# Mutating an antibody Fv against an HxlR-type helix-turn-helix protein

The target is an HTH hxlR-type domain-containing protein: MSEALKVSETVDNFSLCPKFSRTFSVLGQKWNGLIIEVLLNEGSQRFKDLAHNVPKCSDRVLVERLKNLEAEGIVNRLTHPNSSLIEYQLTQKGEALRPVMDAVHEFADCWYTAEK

The starting antibody Fv is: VH: EVQLVESGGGLVQPGGSLRLSCAASGFTLSEDPMNWVRQAPGKGLEWVGEILNFGEDGTTHYAESVKGRFTISRDDSKNSLYLQMNSLKTEDTAVYYCARLNFRRGDDGGSGYPSGPWGQGTTVTVSS VL: DIVMTQTPLSLSVTPGQPASISCKSSQSLDESDDYTFLNWVLQKPGQSPQRLIYEASNRDSGVPDRFSGSGSGTDFTLKISRVEAEDVGVYYCMQDLDPITFGQGTKLEIK

Computed backbone of the complex, before any changes:
């Protein structure tokens, strides 16, 4: 008796959407969701502000994540010609993740306790 | 207590290969970026490469002098870091350190995240 | 690669006197007007390196207050207000904005 008898035909019934898969290649990267959440709730942030709000993320990894989020068009790195101020903020694409993050919060509130 | 111990150094001919190991205790390697740094006899510190602390995006970067010849890897089940060195040159002769170098704030918000540990180093000699 | 240039490469100091080490980077290490990816590292004779200063001016835990770091952008300084015998070793500036690079090192000796 083999449970694998139906595998080849049932495998073809589902095909993971490439657009959905690409979205989760971004959201599934450790720290990206937390960085986006901070920017959604706090607005524009300096690097040190992000580092304090995501304290378990090392500064080196945070730099790499911000570069990746910028390359994905989710975050803007804002500079000024005559100032050393640099801030990160969400793009329109980044802001569009708000309903997604709200759903994540709803899931978390329903299934996890605050004990931890 | 947090500790790193390097091993695997030795004498090797030019063109040869060697694998260095770095065993961590007192902390979980996969949570932090890890680095290899070397010091040639009588010379200063030279960064060799890094591995960032993530699975599929376990991004590695290498100094130009070793790119294409050296590979950093991690074995989470053994809490160990590795440096595979191929096509060795006499210029690769050095003491090799593994180290946790990048700043990270802890859960307690402690002043000054402790740098380190650095290992004691393992010596690689590339000589004909 | 970000090139780190230290001066002087060697210092000989009478105990109790001040010492100063300069480090220049080939590009700005600031990520903001108040955050800088500059560190100072000491390697004492026969020992592994240890960090003294992070974020240009913050002393690591256990580092005596006679050590101070300053600077921003591309110009940085480590000062020791009163050199002691235990301060002997090689001092490196190190940047961690990009993949890490070190300065050449400054050897501190007691006169």
């Amino acid at each position: 008796m083999s449970e694998a008898l139906k595998v080849s035909e049932t495998v073809d019934n589902f095909s993971l959407c490439p657009k959905f898969s690409r979205t989760f290649s971004v959201l599934g990267q450790k720290w990206n969701g937390l960085i986006i959440e901070v920017l959604l709730n706090e607005g524009s942030q300096r690097f040190k502000d992000l580092a304090h709000n995501v304290p378990k993320c090392s500064d080196r990894v945070l730099v790499e994540r911000l570069k990746n989020l910028e390359a994905e068009g989710i975050v803007n790195r804002l500079t000024h010609p005559n100032s050393s101020l640099i801030e990160y903020q969400l793009t329109q694409k980044g802001e569009a993740l708000r309903p997604v993050m709200d759903a994540v919060h709803e899931f978390a509130d329903c299934w996890y306790t605050a004990e931890k | 207590e947090v500790q790193l111990v390097e091993s695997g150094g030795g004498l090797v001919q030019p063109g040869g290969s060697l694998r260095l190991s770095c065993a961590a205790s007192g902390f979980t390697l996969s949570e932090d970026p890890m680095n290899w740094v070397r010091q040639a006899p009588g010379k200063g510190l030279e960064w060799v490469g890094e591995i960032l602390n993530f699975g599929e995006d376990g991004t590695t970067h290498y100094a130009e002098s070793v790119k294409g010849r050296f590979t950093i890897s991690r074995d989470d089940s053994k809490n160990s870091l590795y440096l595979q060195m191929n096509s060795l040159k006499t210029e690769d002769t050095a003491v090799y350190y593994c180290a946790r170098l990048n700043f990270r704030r802890g859960d307690d918000g402690g002043s000054g995240y402790p740098s380190g540990p650095w290992g004691q180093g393992t010596t690689v000699t590339v000589s004909s | 690669d970000i090139v780190m240039t230290q001066t002087p490469l060697s210092l000989s100091v009478t105990p109790g006197q001040p010492a100063s080490i300069s480090c220049k980077s080939s590009q700005s290490l600031d990520e903001s007007d108040d955050y800088t990816f500059l560190n100072w590292v000491l390697q004492k004779p026969g020992q592994s390196p240890q960090r003294l200063i992070y974020e240009a001016s913050n002393r690591d835990s256990g580092v005596p207050d006679r050590f101070s770091g300053s600077g921003s952008g591309t110009d940085f300084t480590l000062k020791i207000s009163r050199v002691e015998a235990e301060d002997v070793g090689v001092y490196y500036c190190m940047q961690d904005l990009d993949p890490i690079t070190f300065g050449q090192g400054t050897k501190l000796e007691i006169k």

The site is largely helical and rich in basic residues. The heavy chain meets the target around K56 to R65, while the light chain covers target F47 and sets carboxylates against R46, K67 and R77. Numbering runs sequentially along each chain, without an antibody scheme. All structures and effects here come from computation, and none from experiment.

## Heavy-chain R to K at position 105

Changing heavy-chain R to K at position 105 is computed to be unfavorable. This CDR-H3 arginine lies against target H52 and P55 and forms a salt bridge with D59. The lysine design has no reliable pose, but charge alone seems insufficient here.

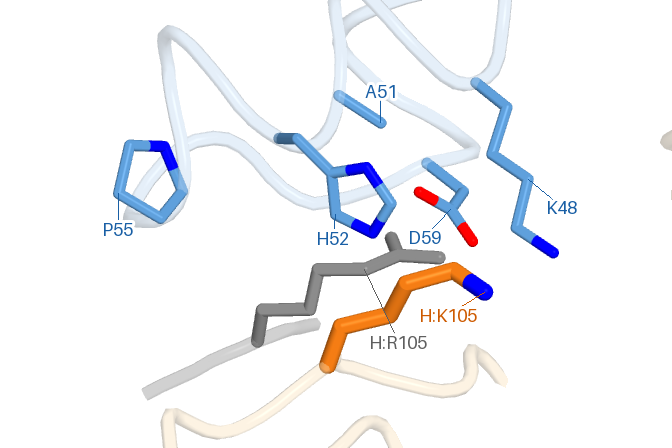
Heavy-chain R (gray) to K (orange) at position 105, with target H52, P55 and D59 in blue. Here and below, any dashes link polar atoms that lie close in one sampled model; the description keeps to bonds found in a majority of the models.

## Heavy-chain D to Q at position 107, light-chain D to E at position 34

With heavy-chain D to Q at position 107 and light-chain D to E at position 34, predicted affinity is much lower. Heavy-chain D107 only grazes target K56, whereas light-chain D34 pairs with R46 and rests against K48. That makes the longer glutamate suspect, though the mutations are not separated and the new pose is uncertain.

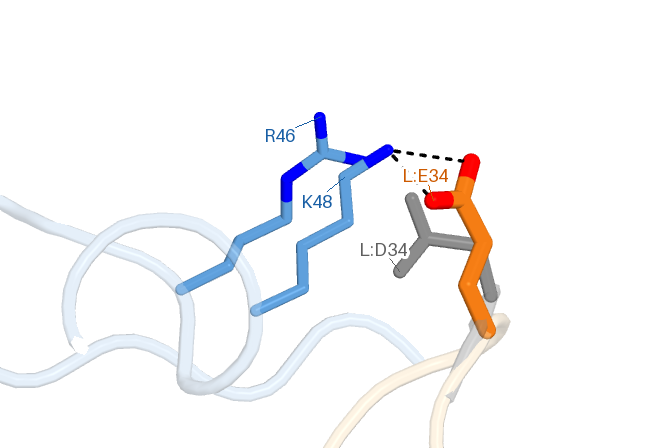
Light-chain D to E at position 34, beside target R46 and K48.

## Light-chain S to G at position 32

Light-chain S to G at position 32 comes out ahead in the prediction and gives the new working design. Neither residue makes much contact, but light-chain D33 now reaches target L85, and D34 hydrogen-bonds to the target's K48 backbone. Glycine may let CDR-L1 settle more comfortably, outweighing some lost heavy-chain packing on target V61 and E64.

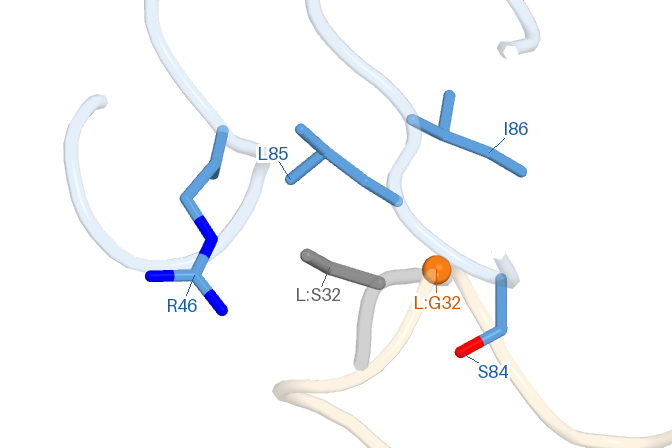
Light-chain S to G at position 32, near target R46, S84, L85 and I86.

## Heavy-chain E to D at position 50

The modelled interaction gets weaker with heavy-chain E to D at position 50. Both acids bridge from CDR-H2 to target R60, so the contacts offer no clear explanation. The shorter side chain may reach with poorer geometry.

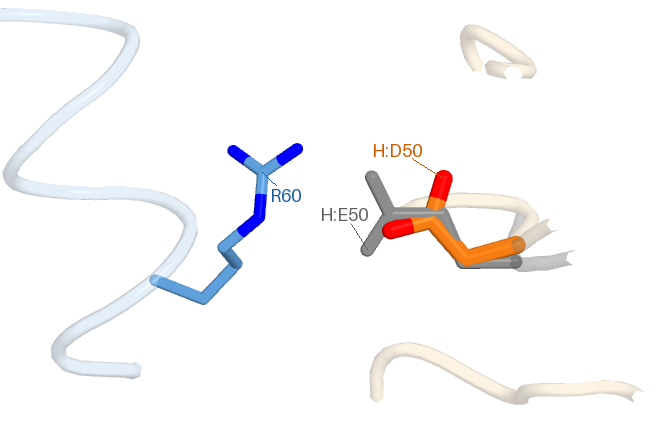
Heavy-chain E to D at position 50, with target R60.

## Light-chain D to K at position 34

Predicted affinity is lower after light-chain D to K at position 34. The salt bridge to target R46 and the hydrogen bond to K48 disappear, and neighboring light-chain D33 lets go of target S84 and L85. Lysine finds no stable partner, plausibly because this patch is already positive.

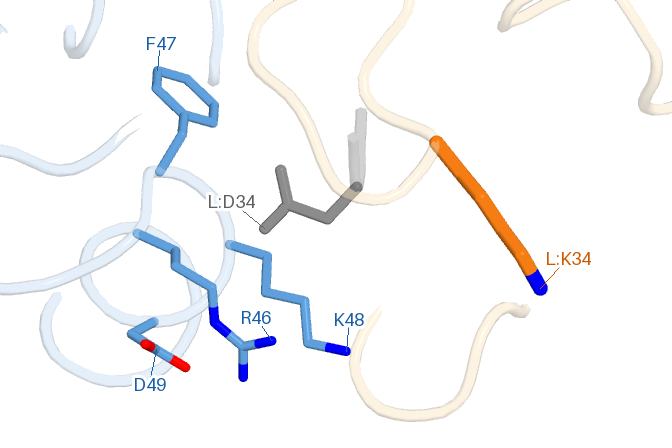
Light-chain D to K at position 34, facing target R46 through D49.

## Light-chain D to L at position 34

Light-chain D to L at position 34 comes out far behind in the prediction, with no dependable pose. Leucine cannot replace the aspartate's salt bridge to target R46. Since it fares worse than lysine, charge repulsion is unlikely to be the whole story at this position.

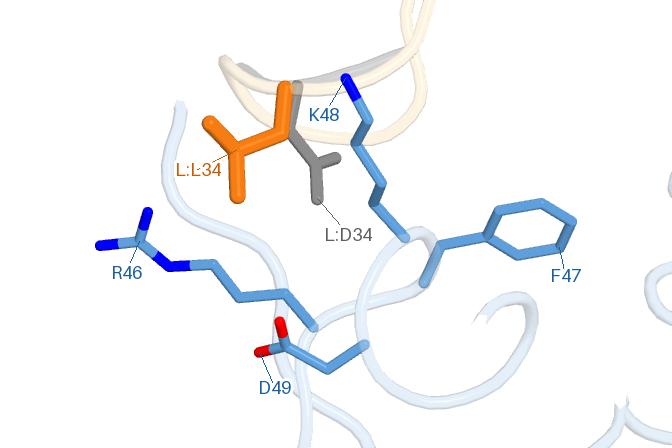
Light-chain D to L at position 34, facing target R46 through D49.

## Heavy-chain R to E at position 104, light-chain G to S at position 32

Combining heavy-chain R to E at position 104 with light-chain G to S at position 32 is computed to be strongly unfavorable. The pair removes an arginine lying against target K56 and S58 and undoes the helpful glycine. The reversal probably contributes, but glutamate's share is unclear, as is the new pose.

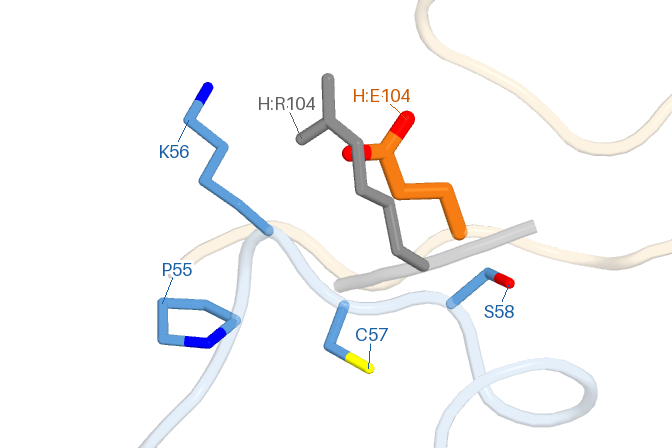
Heavy-chain R to E at position 104, alongside target P55 through S58.

## Heavy-chain D to N at position 57 and R to Q at position 104

Heavy-chain D to N at position 57 and R to Q at position 104 leave predicted affinity about the same, and neither is kept. Position 57 has no lasting contact either way. Glutamine gives up the packing on target K56 and S58, suggesting that it is dispensable.

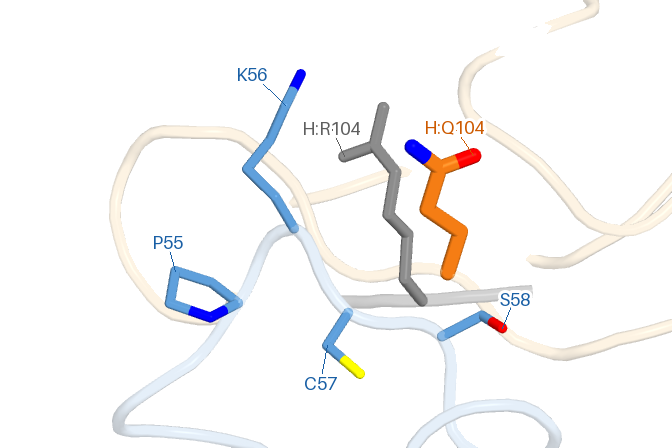
Heavy-chain R to Q at position 104, alongside target P55 through S58.

## Heavy-chain R to Y at position 105

Heavy-chain R to Y at position 105 comes out roughly level in the prediction, so the working design stays. Tyrosine preserves the arginine's current packing against target A51 and H52 but loses both the D59 salt bridge and a close approach to positive K48. Given the lysine result, a broad, flat group may matter more than charge.

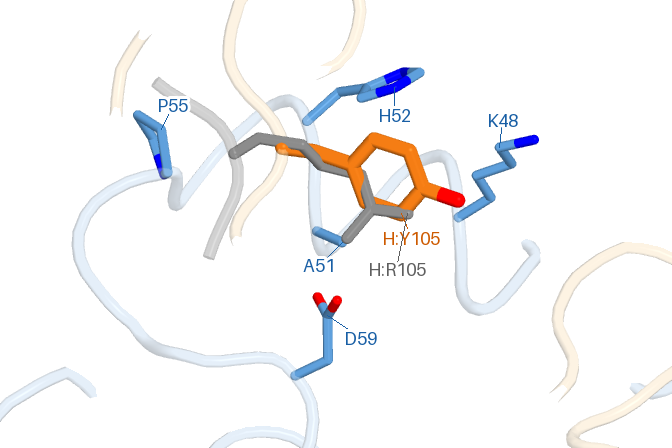
Heavy-chain R to Y at position 105, with target K48, A51, H52 and D59.

## Light-chain F to Y at position 37

The modelled interaction gets much weaker with light-chain F to Y at position 37. The CDR-L1 phenylalanine sits against target F47, D59 and V63. The variant cannot be placed reliably, but an added hydroxyl could crowd this partly hydrophobic spot or be costly to bury.

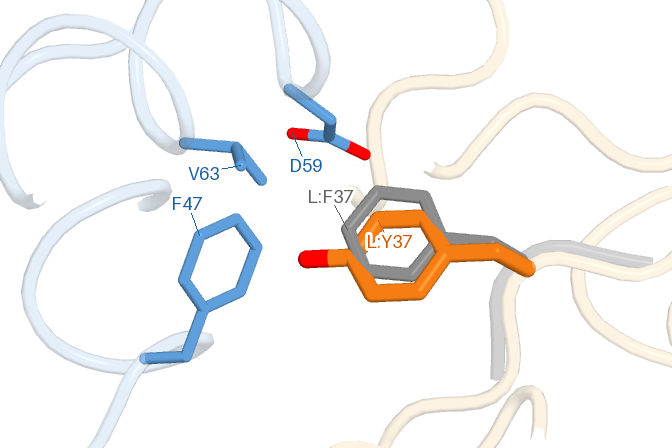
Light-chain F to Y at position 37, overlaid on the earlier pose with target F47, D59 and V63.

## Heavy-chain D to E at position 107, light-chain E to H at position 31

Together, heavy-chain D to E at position 107 and light-chain E to H at position 31 lower predicted affinity. Either acid at 107 merely brushes target K56. Histidine retains contact with target F47 and the hydrogen bond to Y88 but loses the R77 salt bridge, the likeliest cost.

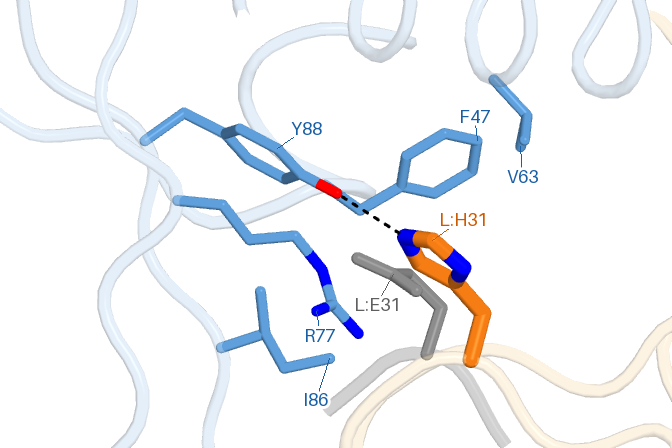
Light-chain E to H at position 31, among target F47, V63, R77 and Y88.

## Heavy-chain R to H at position 104, light-chain F to N at position 37

The design with heavy-chain R to H at position 104 and light-chain F to N at position 37 falls far behind in the prediction. No trustworthy pose emerges. Because position 104 appears to tolerate glutamine, losing the ring against target F47 and V63 is the more probable cause.

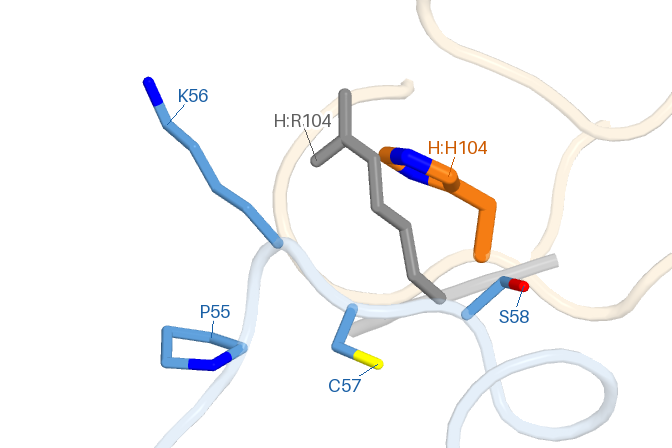
Heavy-chain R to H at position 104, alongside target P55 through S58.

## Light-chain D to I at position 34 and Y to N at position 35

Light-chain D to I at position 34 with Y to N at position 35 is computed to be highly unfavorable. Target R46 loses an acidic partner, and the tyrosine that covers target F47 and hydrogen-bonds to D59 is gone. The pose is unresolved, but by analogy with leucine, isoleucine alone might explain the drop.

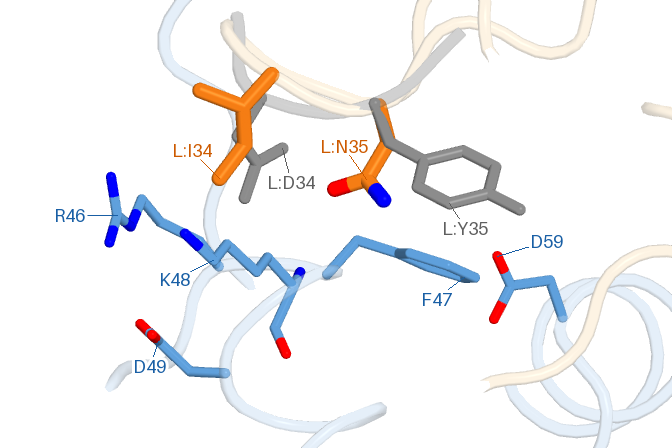
Light-chain D to I at position 34 and Y to N at position 35, with target R46, F47 and D59.

## Heavy-chain G to W at position 55, light-chain G to V at position 32

With heavy-chain G to W at position 55 and light-chain G to V at position 32, the modelled interaction gets weaker. Where the glycines hardly reach the target, tryptophan meets its W31 and K56, and valine its F47. However, the antibody shifts and sheds existing heavy-chain contacts with target S58, D59 and R60, which may outweigh the new packing.

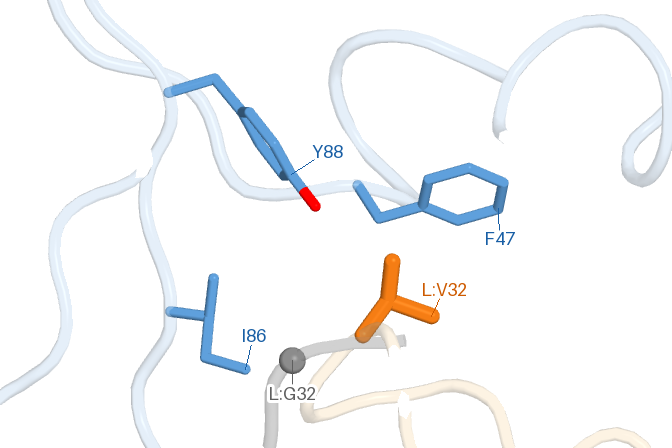
Light-chain G to V at position 32 near target F47, I86 and Y88, with the old binder overlaid on the new pose.

## Heavy-chain N to D at position 102, light-chain D to Y at position 96

With heavy-chain N to D at position 102 and light-chain D to Y at position 96, predicted affinity is higher, and both join the working design. The asparagine simply leans on target R60, whereas aspartate hydrogen-bonds to S58 and the R60 backbone. The tyrosine makes little contact, but its arrival coincides with backbone hydrogen bonds from light-chain L97 to target R60 and K67. These gains seem to outweigh bonds lost at heavy-chain F103 and light-chain D33, though neither mutation can take sole credit.

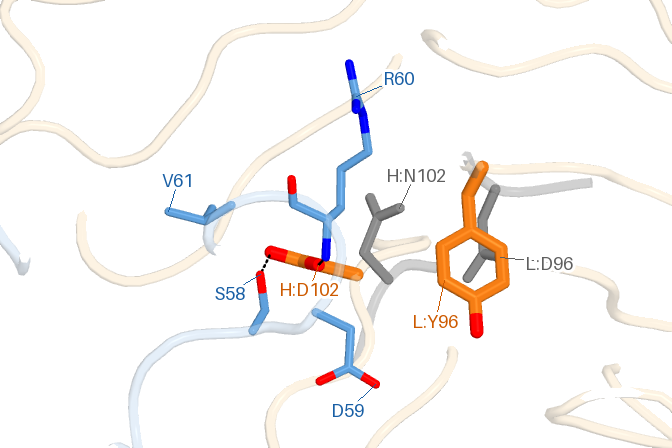
Heavy-chain N to D at position 102 and light-chain D to Y at position 96, around target S58 through V61.

## Heavy-chain E to I at position 56, light-chain I to P at position 100

Heavy-chain E to I at position 56 with light-chain I to P at position 100 is computed to be favorable, and both are kept. Position 56 holds no steady contact, and proline touches target R60 less than isoleucine does. The benefit may be indirect: heavy-chain E31 gains a salt bridge to target K30, and heavy-chain L52 gains packing on V61.

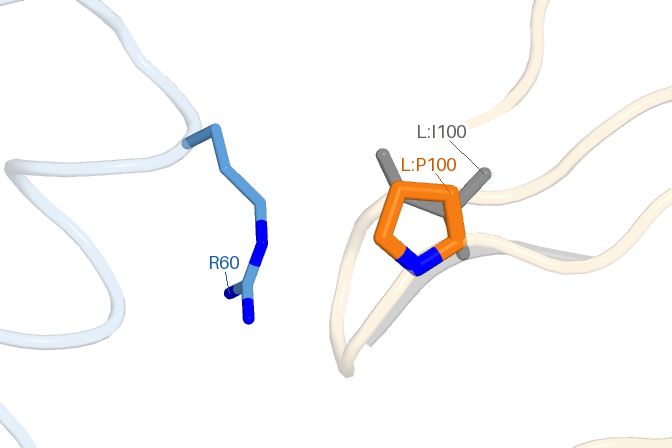
Light-chain I to P at position 100, beside target R60.

## The combined mutations and what the target wants

The best design carries light-chain G32, Y96 and P100 with heavy-chain I56 and D102. It comes out far ahead of the start in the prediction, with a confidently modelled interface.

Its sequence is: VH: EVQLVESGGGLVQPGGSLRLSCAASGFTLSEDPMNWVRQAPGKGLEWVGEILNFGIDGTTHYAESVKGRFTISRDDSKNSLYLQMNSLKTEDTAVYYCARLDFRRGDDGGSGYPSGPWGQGTTVTVSS VL: DIVMTQTPLSLSVTPGQPASISCKSSQSLDEGDDYTFLNWVLQKPGQSPQRLIYEASNRDSGVPDRFSGSGSGTDFTLKISRVEAEDVGVYYCMQYLDPPTFGQGTKLEIK

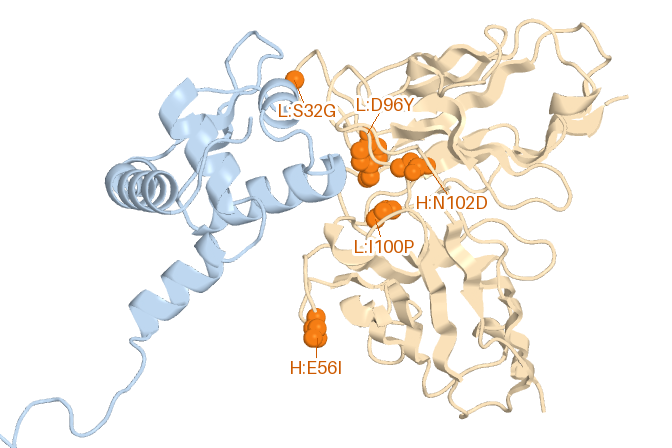
The whole complex, with the target pale blue, the binder pale orange and the mutated side chains as orange spheres.

The predictions favor aromatic packing on target F47 and V63, surrounded by acids that meet the target's basic residues. On the light chain, that means phenylalanine at 37 and tyrosine at 35, with E31, D34 and D98 pairing with target R77, R46 and K67, respectively. Glycine is preferred at light-chain 32.

Around target R60, they favor glutamate over aspartate at heavy-chain 50, along with hydrogen bonds from the CDR-L3 backbone. Heavy-chain D102 with light-chain Y96, and heavy-chain I56 with light-chain P100, are supported only as pairs, and D102's hydrogen bonds do not persist in the final model. Heavy-chain 105 accepts arginine or tyrosine.

The predictions argue against lysine or leucine at light-chain 34 and against adding bulk at heavy-chain 55 and light-chain 32 together. Even conservative mutations can be costly, as with lysine at heavy-chain 105 or a single extra hydroxyl at light-chain 37.